# Side-chain changes in a minibinder for a CheX-like domain

## Sequences and site

Target, a chemotaxis phosphatase CheX-like domain-containing protein from Spirochaetia: MSIDPLLDEKFILTISQIFPEYLDKTLNVTAIREAFGPSKNEGLCYENCTMVEFKGEIEGKLFLAMDGYTKLKLLPMVAKSFHIDPTVRADAPSILMEFANQICGLLITEIKLGRFKTDLLPPEMLNHKLIPVDLETYRQYILIYFLKDLKAKQYLGRVYLILLMKKF

Starting binder, 73 residues: EVMTKDEILEKNPNLRDALSSVSDDVDDVDFLMYIYDGDIMKVYVRAKGKYYVFSIDLKTGDVKGKELPSRLR

Computed backbone of the complex, before any changes:
């Protein structure tokens, strides 16, 4: 079964914009697309990596990855956006998993409005794990965002969004 | 290896020429994503509030642009 071409374009436009829009709206952080397209990496391994799987009429996985510097800078901002006091409850794995869940949830919400019935599975923390990717089963896309806090005039580092879409 | 905007333009010079139809300055064109469909590379962009797909025939270098329907929004 082939994917509807209009749906492919809606999905592409959504995935390319959802993360910058979320960061601007919720964190007042600017995310600049540095690189954006297909990738052929057969093994993923990142210092900080959270995965959200989605299943249904569309199946796949979204990975949210960053280094330690970027985590250090983003974590307090993300915690505050969830109304969590970073000085009292700084549970980084839980905060990062909810961050990835929110981003993936927004993506899936836009897809469902477009025509697909898809549900999220609970996030998983995959720090430092080698994650094999079967390129015969999955199309792989990577979006690399360079992050800035314009208010503080501060570089926040890079975030990697890796999307695996199961082929139909 | 995933490409940047500058790398896409360097490898596909006819795309730069085609983009002149949607913007006075290529630097103002927001590259959103690219994909491959066989020998066709599709580059999705936003220019002046409108969305376009530019299809590049990788065998010939020929480029065709199309504005995307507003219903995709």
């Amino acid at each position: 079964m082939s994917i509807d071409p209009l749906l492919d374009e809606k999905f592409i436009l959504t995935i390319s914009q959802i993360f910058p829009e979320y960061l601007d709206k919720t964190l007042n952080v600017t995310a600049i697309r540095e690189a954006f397209g297909p990738s052929k990496n057969e093994g993923l391994c990142y210092e900080n990596c959270t995965m959200v799987e989605f299943k249904g009429e569309i199946e796949g996985k979204l990975f949210l990855a960053m280094d330690g510097y970027t985590k250090l800078k983003l974590l307090p901002m993300v915690a505050k956006s969830f109304h969590i006091d970073p000085t009292v409850r700084a549970d980084a794995p839980s905060i990062l998993m909810e961050f990835a869940n929110q981003i993936c949830g927004l993506l899936i919400t836009e897809i469902k409005l477009g025509r697909f019935k898809t549900d999220l599975l609970p996030p998983e923390m995959l720090n430092h794990k080698l994650i094999p990717v079967d390129l015969e089963t999955y199309r792989q896309y990577i979006l690399i965002y360079f992050l800035k806090d314009l208010k503080a005039k501060q570089y926040l580092g890079r975030v990697y969004l890796i999307l695996l879409m199961k082929k139909f | 290896e995933v490409m940047t905007k500058d790398e896409i333009l360097e490898k596909n010079p006819n795309l730069r020429d085609a983009l002149s139809s949607v913007s006075d300055d290529v630097d103002d064109v927001d590259f959103l994503m690219y994909i491959y469909d066989g020998d066709i590379m599709k580059v999705y962009v936003r220019a002046k509030g409108k969305y376009y797909v530019f299809s590049i025939d990788l065998k010939t270098g020929d480029v065709k642009g199309k504005e995307l329907p507003s219903r995709l929004r």

The site combines a helical face of the target, including E9, I12, L13 and Q17, with a strand running from R33 to P38 and nearby Y141 and I142. The binder's first strand, D30 to Y36, spans both surfaces.

All structures and binding effects described here are model predictions, not experimental findings. Mutations are always in the binder, and each mutant is built on the best design so far, called the template.

## Contacts along the target strand

The first mutant is F31→V + Y34→H. Both original rings rest on target F36, and Y34 also covers G37 and P38. With these mutations, the binder is predicted to bind less tightly. V31 keeps its backbone hydrogen bond to target R33, but neither new residue reaches F36, and binder D30 loses its salt bridge to R33. Uncovering the F36 ring plausibly contributes.

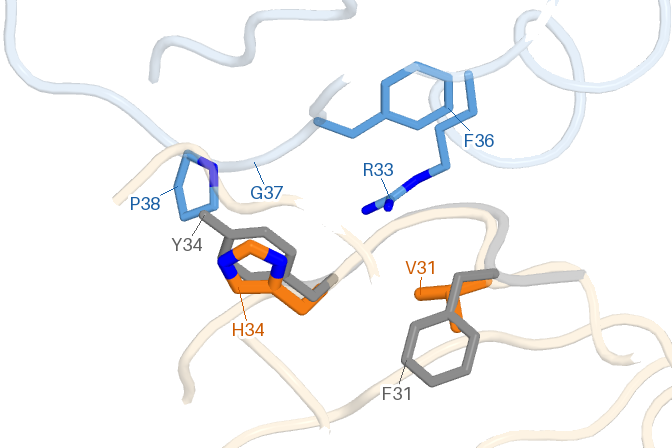
F31→V and Y34→H beside target R33, F36, G37 and P38, with old side chains gray, new ones orange and target residues blue. The close-ups each come from a single predicted structure, whose polar contacts are dashed; some don't hold up in repeat predictions, and the text doesn't count them.

V2→F + I35→M alters a loop valine lying against target A35, F36, G37 and I142, and a strand isoleucine touching target I12. Relative to the template, the mutant is a much poorer predicted binder. F2 retains only A35 and I142, while M35 adds target E9 and Y141 and binder Y44 leaves I12. The larger phenylalanine may fit poorly, though either mutation could be responsible.

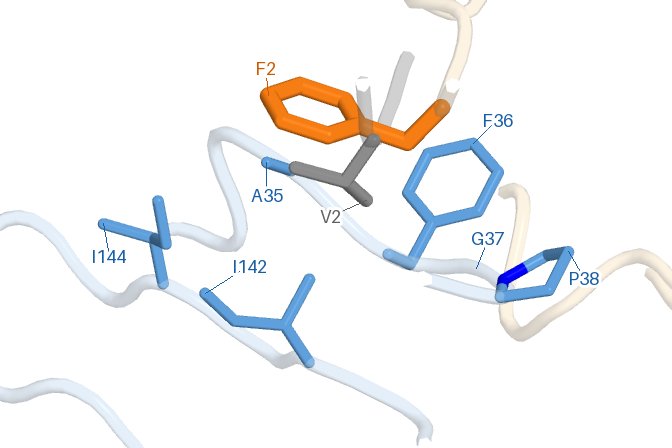
V2→F near target A35, F36, G37, P38 and I142.

## The helical face and its neighbors

L32→R + L72→F replaces a strand leucine that contacts target Q17 and a loop leucine that grazes target E9 and K10. Against the template, it likely loses on binding by a wide margin. R32 hydrogen-bonds to target S16 and the L13 backbone, and F72 meets K10 and T14. However, binder Y51 loses its hold on L13 and Q17, which the new contacts apparently cannot offset.

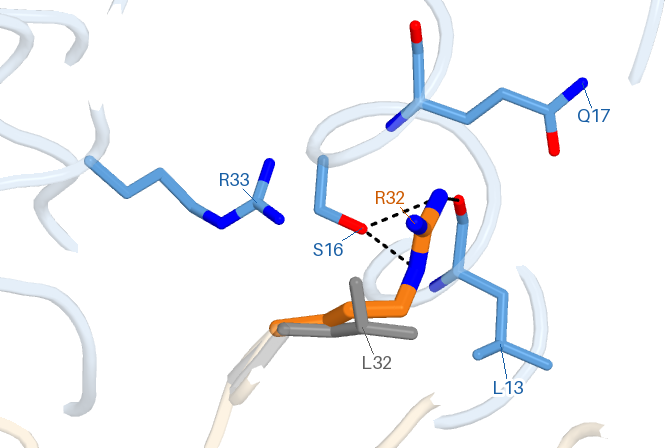
L32→R with target L13, S16, Q17 and R33.

T4→I + L32→Y changes the same leucine beside target Q17, along with a loop threonine that skims target E34 to F36. Predicted binding becomes far weaker. The mutant has no reliably modelled placement, so its contacts offer no explanation.

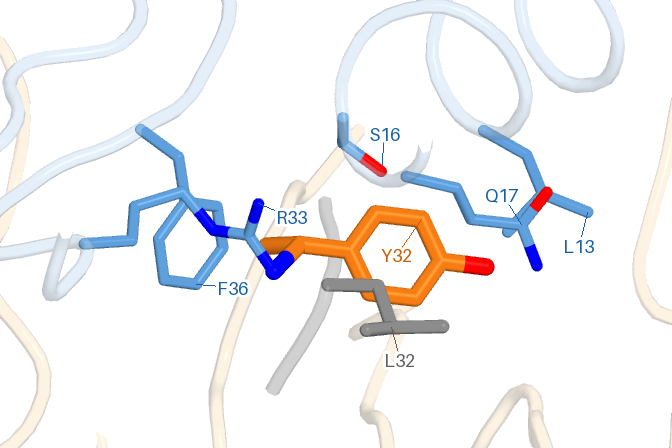
L32→Y near target L13, S16, Q17, R33 and F36.

Y34→V + Y44→V exchanges the tyrosine over target F36 to P38 and a second-strand tyrosine on target E9 and I12. The result is expected to be a much poorer binder. The binder shifts on the target: V34 keeps F36 and P38, V44 keeps only E9, and binder V2 slips off G37 and I142. Removing two large rings may leave the surface underfilled.

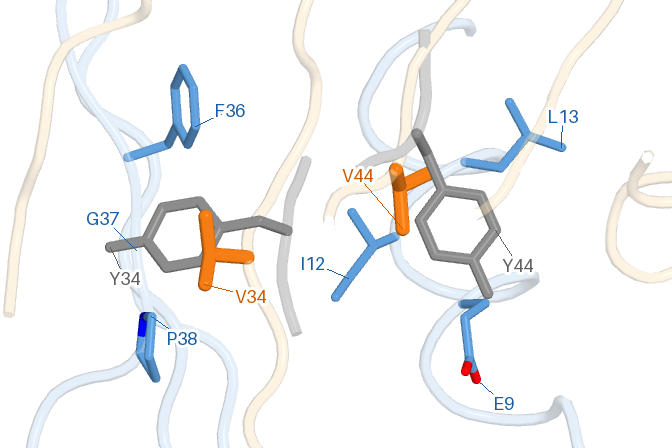
Y34→V and Y44→V with target E9, I12, L13, F36 and P38.

## The first strand and terminal loops

Y34→M + S70→G again replaces the tyrosine over target F36 to P38, now with a loop serine that has no lasting target contact. This pair likely beats the template on binding. M34 holds F36 and P38, and G70 stays clear of the target. Binder E1 gains a backbone hydrogen bond to P38, and binder M33 reaches target L143. Flexible methionine may settle well here, but valine touched the same residues, and glycine could act through loop shape. Both mutations enter the template.

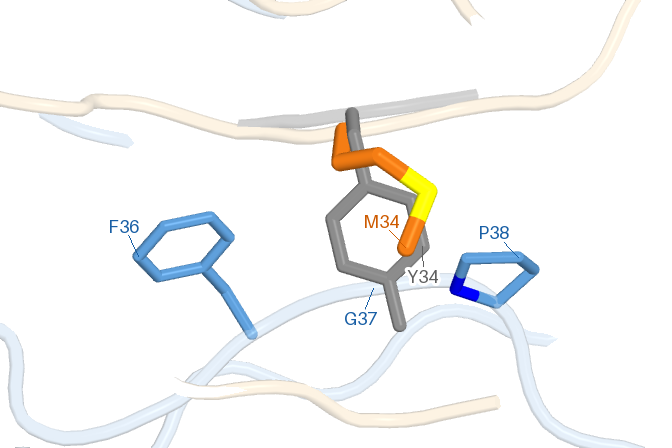
Y34→M beside target F36, G37 and P38.

D30→A + I35→L changes the aspartate paired with target R33 and the isoleucine now lying on target I12 and Y141. The binder is predicted to bind far less tightly. A30 makes no steady contact, and L35 trades I12 for E9 while keeping Y141. Losing both a charge pair and a hydrophobic contact is a reasonable explanation.

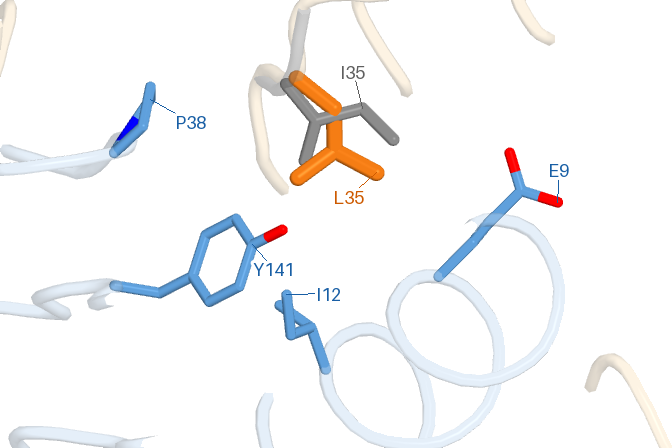
I35→L among target E9, I12, P38 and Y141.

E1→S + L72→H acts at both ends of the chain, where E1 bonds to the target P38 backbone and L72 now touches target L13. It yields a better predicted binder than the template. S1 only brushes target F36 to P38, and H72 only brushes E110 and L113. Meanwhile, binder L32 contacts Q17 and binder R71 settles on L13, so the benefit may come indirectly through neighbors. Both mutations are carried forward.

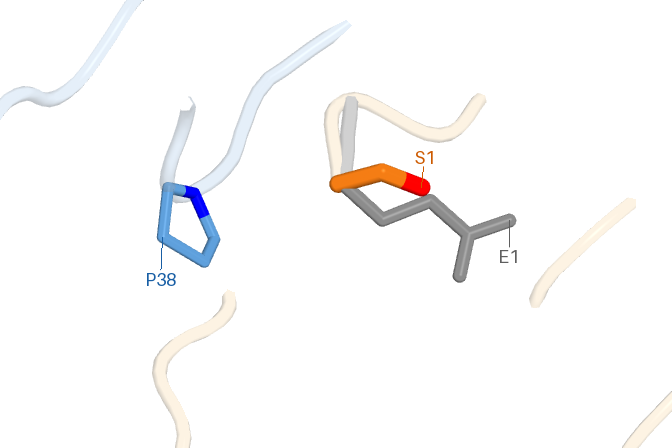
E1→S next to target P38.

S1→A + M33→L alters that lightly engaged serine and a strand methionine nestled among target I12, F36, G37 and L143. The mutant likely loses to the template on binding. A1 restores the backbone bond to P38, but L33 touches only I12 and L143. Shorter, branched leucine seems unable to span this hydrophobic patch.

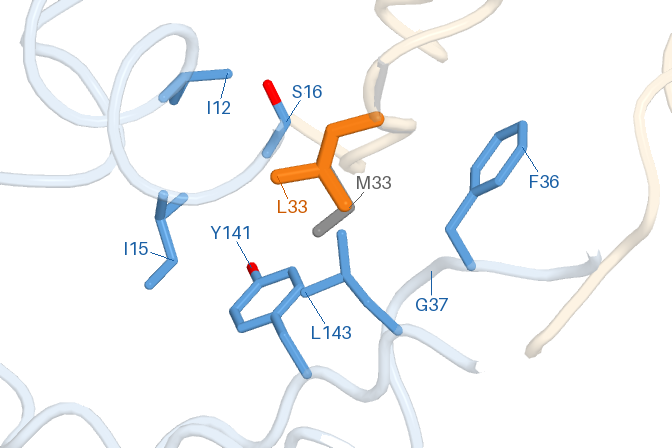
M33→L among target I12, F36, G37, Y141 and L143.

## Charged and nonpolar contacts across the site

D30→Y + R71→F substitutes aromatic rings for two charged residues. D30 pairs with target R33, while R71 lies across target L13 and Q17 and forms salt bridges with E21 and E110. Predicted binding weakens sharply. No dependable complex emerges, perhaps because neither ring can replace the lost charge pairing.

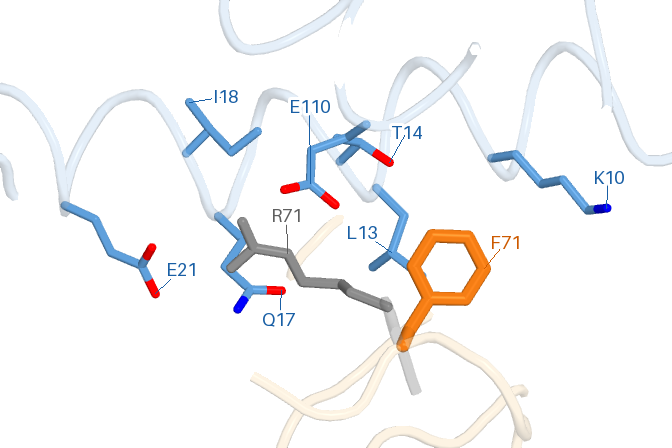
R71→F near target L13, Q17, E21 and E110.

T4→Y + M34→L changes the threonine at the edge of target E34 and A35 and the methionine on target F36 and P38. The mutant is a far poorer binder in the predictions. Y4 rests on A35, but L34 loses P38 and binder L32 leaves Q17. Branched side chains may suit position 34 less well than methionine, although Y4 could also be at fault.

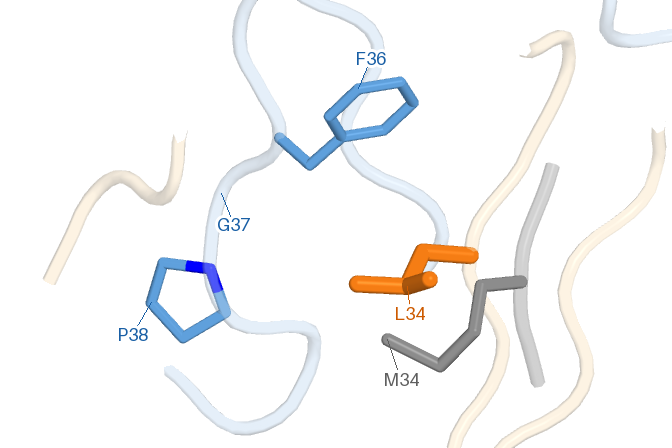
M34→L with target F36, G37 and P38.

L32→R + R71→N replaces two residues that touch target Q17, one of which also bridges to target E21 and E110. It likely falls far behind the template on binding. Its position on the target is uncertain. Short, neutral asparagine cannot form those salt bridges, and the earlier mutant containing R32 also fared badly.

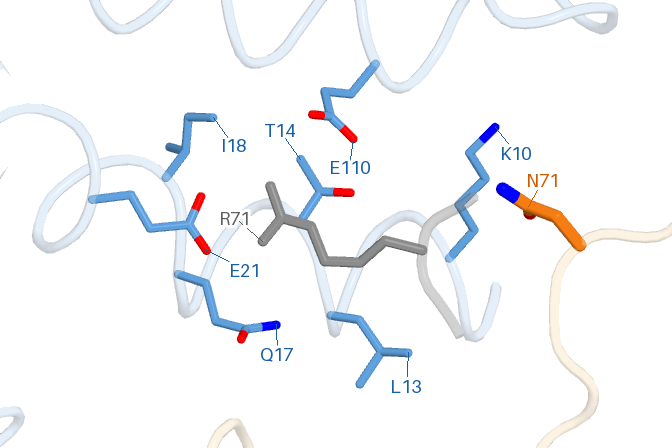
R71→N, laid onto the template's pose, near target L13, Q17, E21 and E110.

T4→A + L32→P changes the peripheral threonine near target E34 and A35 and the leucine on target Q17. This binder is expected to bind much less tightly. No trustworthy pose is obtained. Proline lacks a backbone NH and may distort the strand carrying much of the interface.

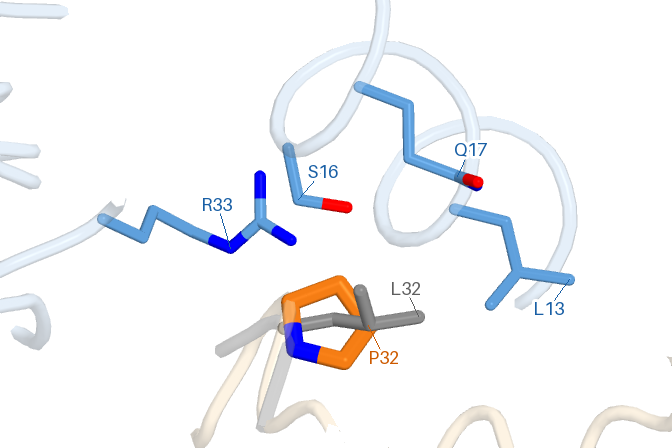
L32→P, overlaid on the template's pose, with target L13, S16, Q17 and R33.

K5→E + R71→D reverses two charges, at a helical lysine that grazes target E34 and F36 and at the arginine paired with target E21 and E110. The changes give a much poorer predicted binder. The binding arrangement is again unresolved. Both new carboxylates would lie near target glutamates, making repulsion plausible.

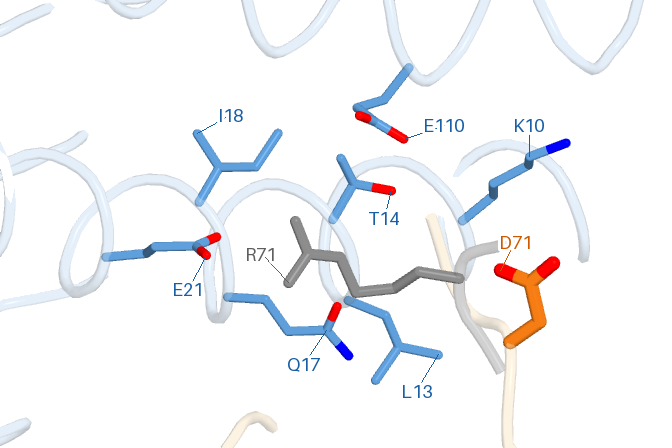
R71→D near target L13, Q17, E21 and E110.

L32→V + H72→N shortens the leucine on target Q17 and replaces the histidine skirting target E110 and L113. Against the template, it likely loses heavily on binding. V32 touches L13 instead of Q17, and N72 barely reaches E110. Binder Y44 leaves I12 and R71 leaves L13, suggesting a looser fit along the helical face.

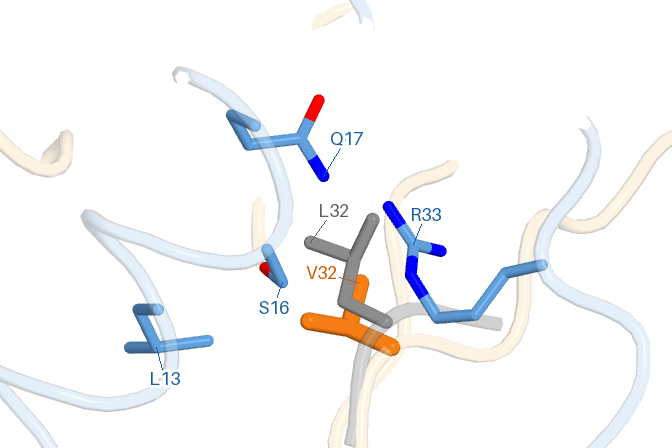
L32→V with target L13, S16, Q17 and R33.

## What the target favors

The best design carries E1→S + Y34→M + S70→G + L72→H: SVMTKDEILEKNPNLRDALSSVSDDVDDVDFLMMIYDGDIMKVYVRAKGKYYVFSIDLKTGDVKGKELPGRHR

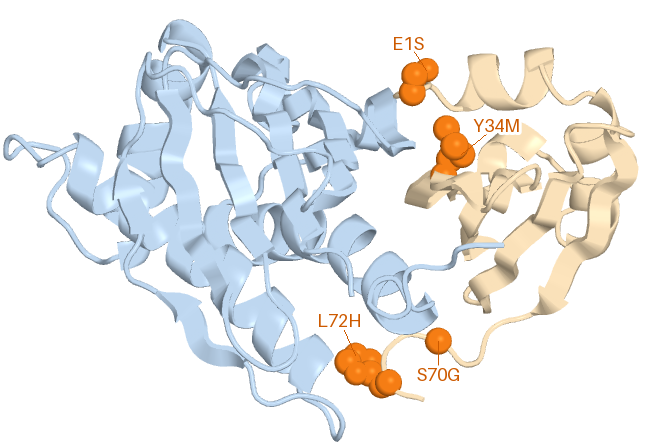
The whole complex, with the target pale blue, the binder pale orange and side chains differing from the start as orange spheres.

This design is predicted to bind far better than the starting binder, with a confidently modelled interface. Because mutations came in pairs, individual preferences remain inferences.

The predictions favor a hydrophobic first strand. Binder F31 and M34 cover target F36, M34 and Y36 meet P38, and M33 and I35 lie on I12, extending to L143 and Y141 respectively. A compact V2 fits against target A35, F36 and I142. On the helical face, the favored arrangement places binder Y44 on I12, L32 on Q17, and Y51 on L13 and Q17.

The predictions also favor complementary charges: an acid at binder position 30 for target R33, and a long basic side chain at 71 for target E21 and E110. Serine at 1, glycine at 70 and histidine at 72 are accommodated with little direct contact.

Changes to avoid, on this computed evidence, are removing those charges, enlarging V2, shrinking F31 or Y44, putting leucine at 33 or 34, and replacing I35 or L32. Every mutant altered at 32 fares much worse, whether the replacement is larger, smaller, charged or proline.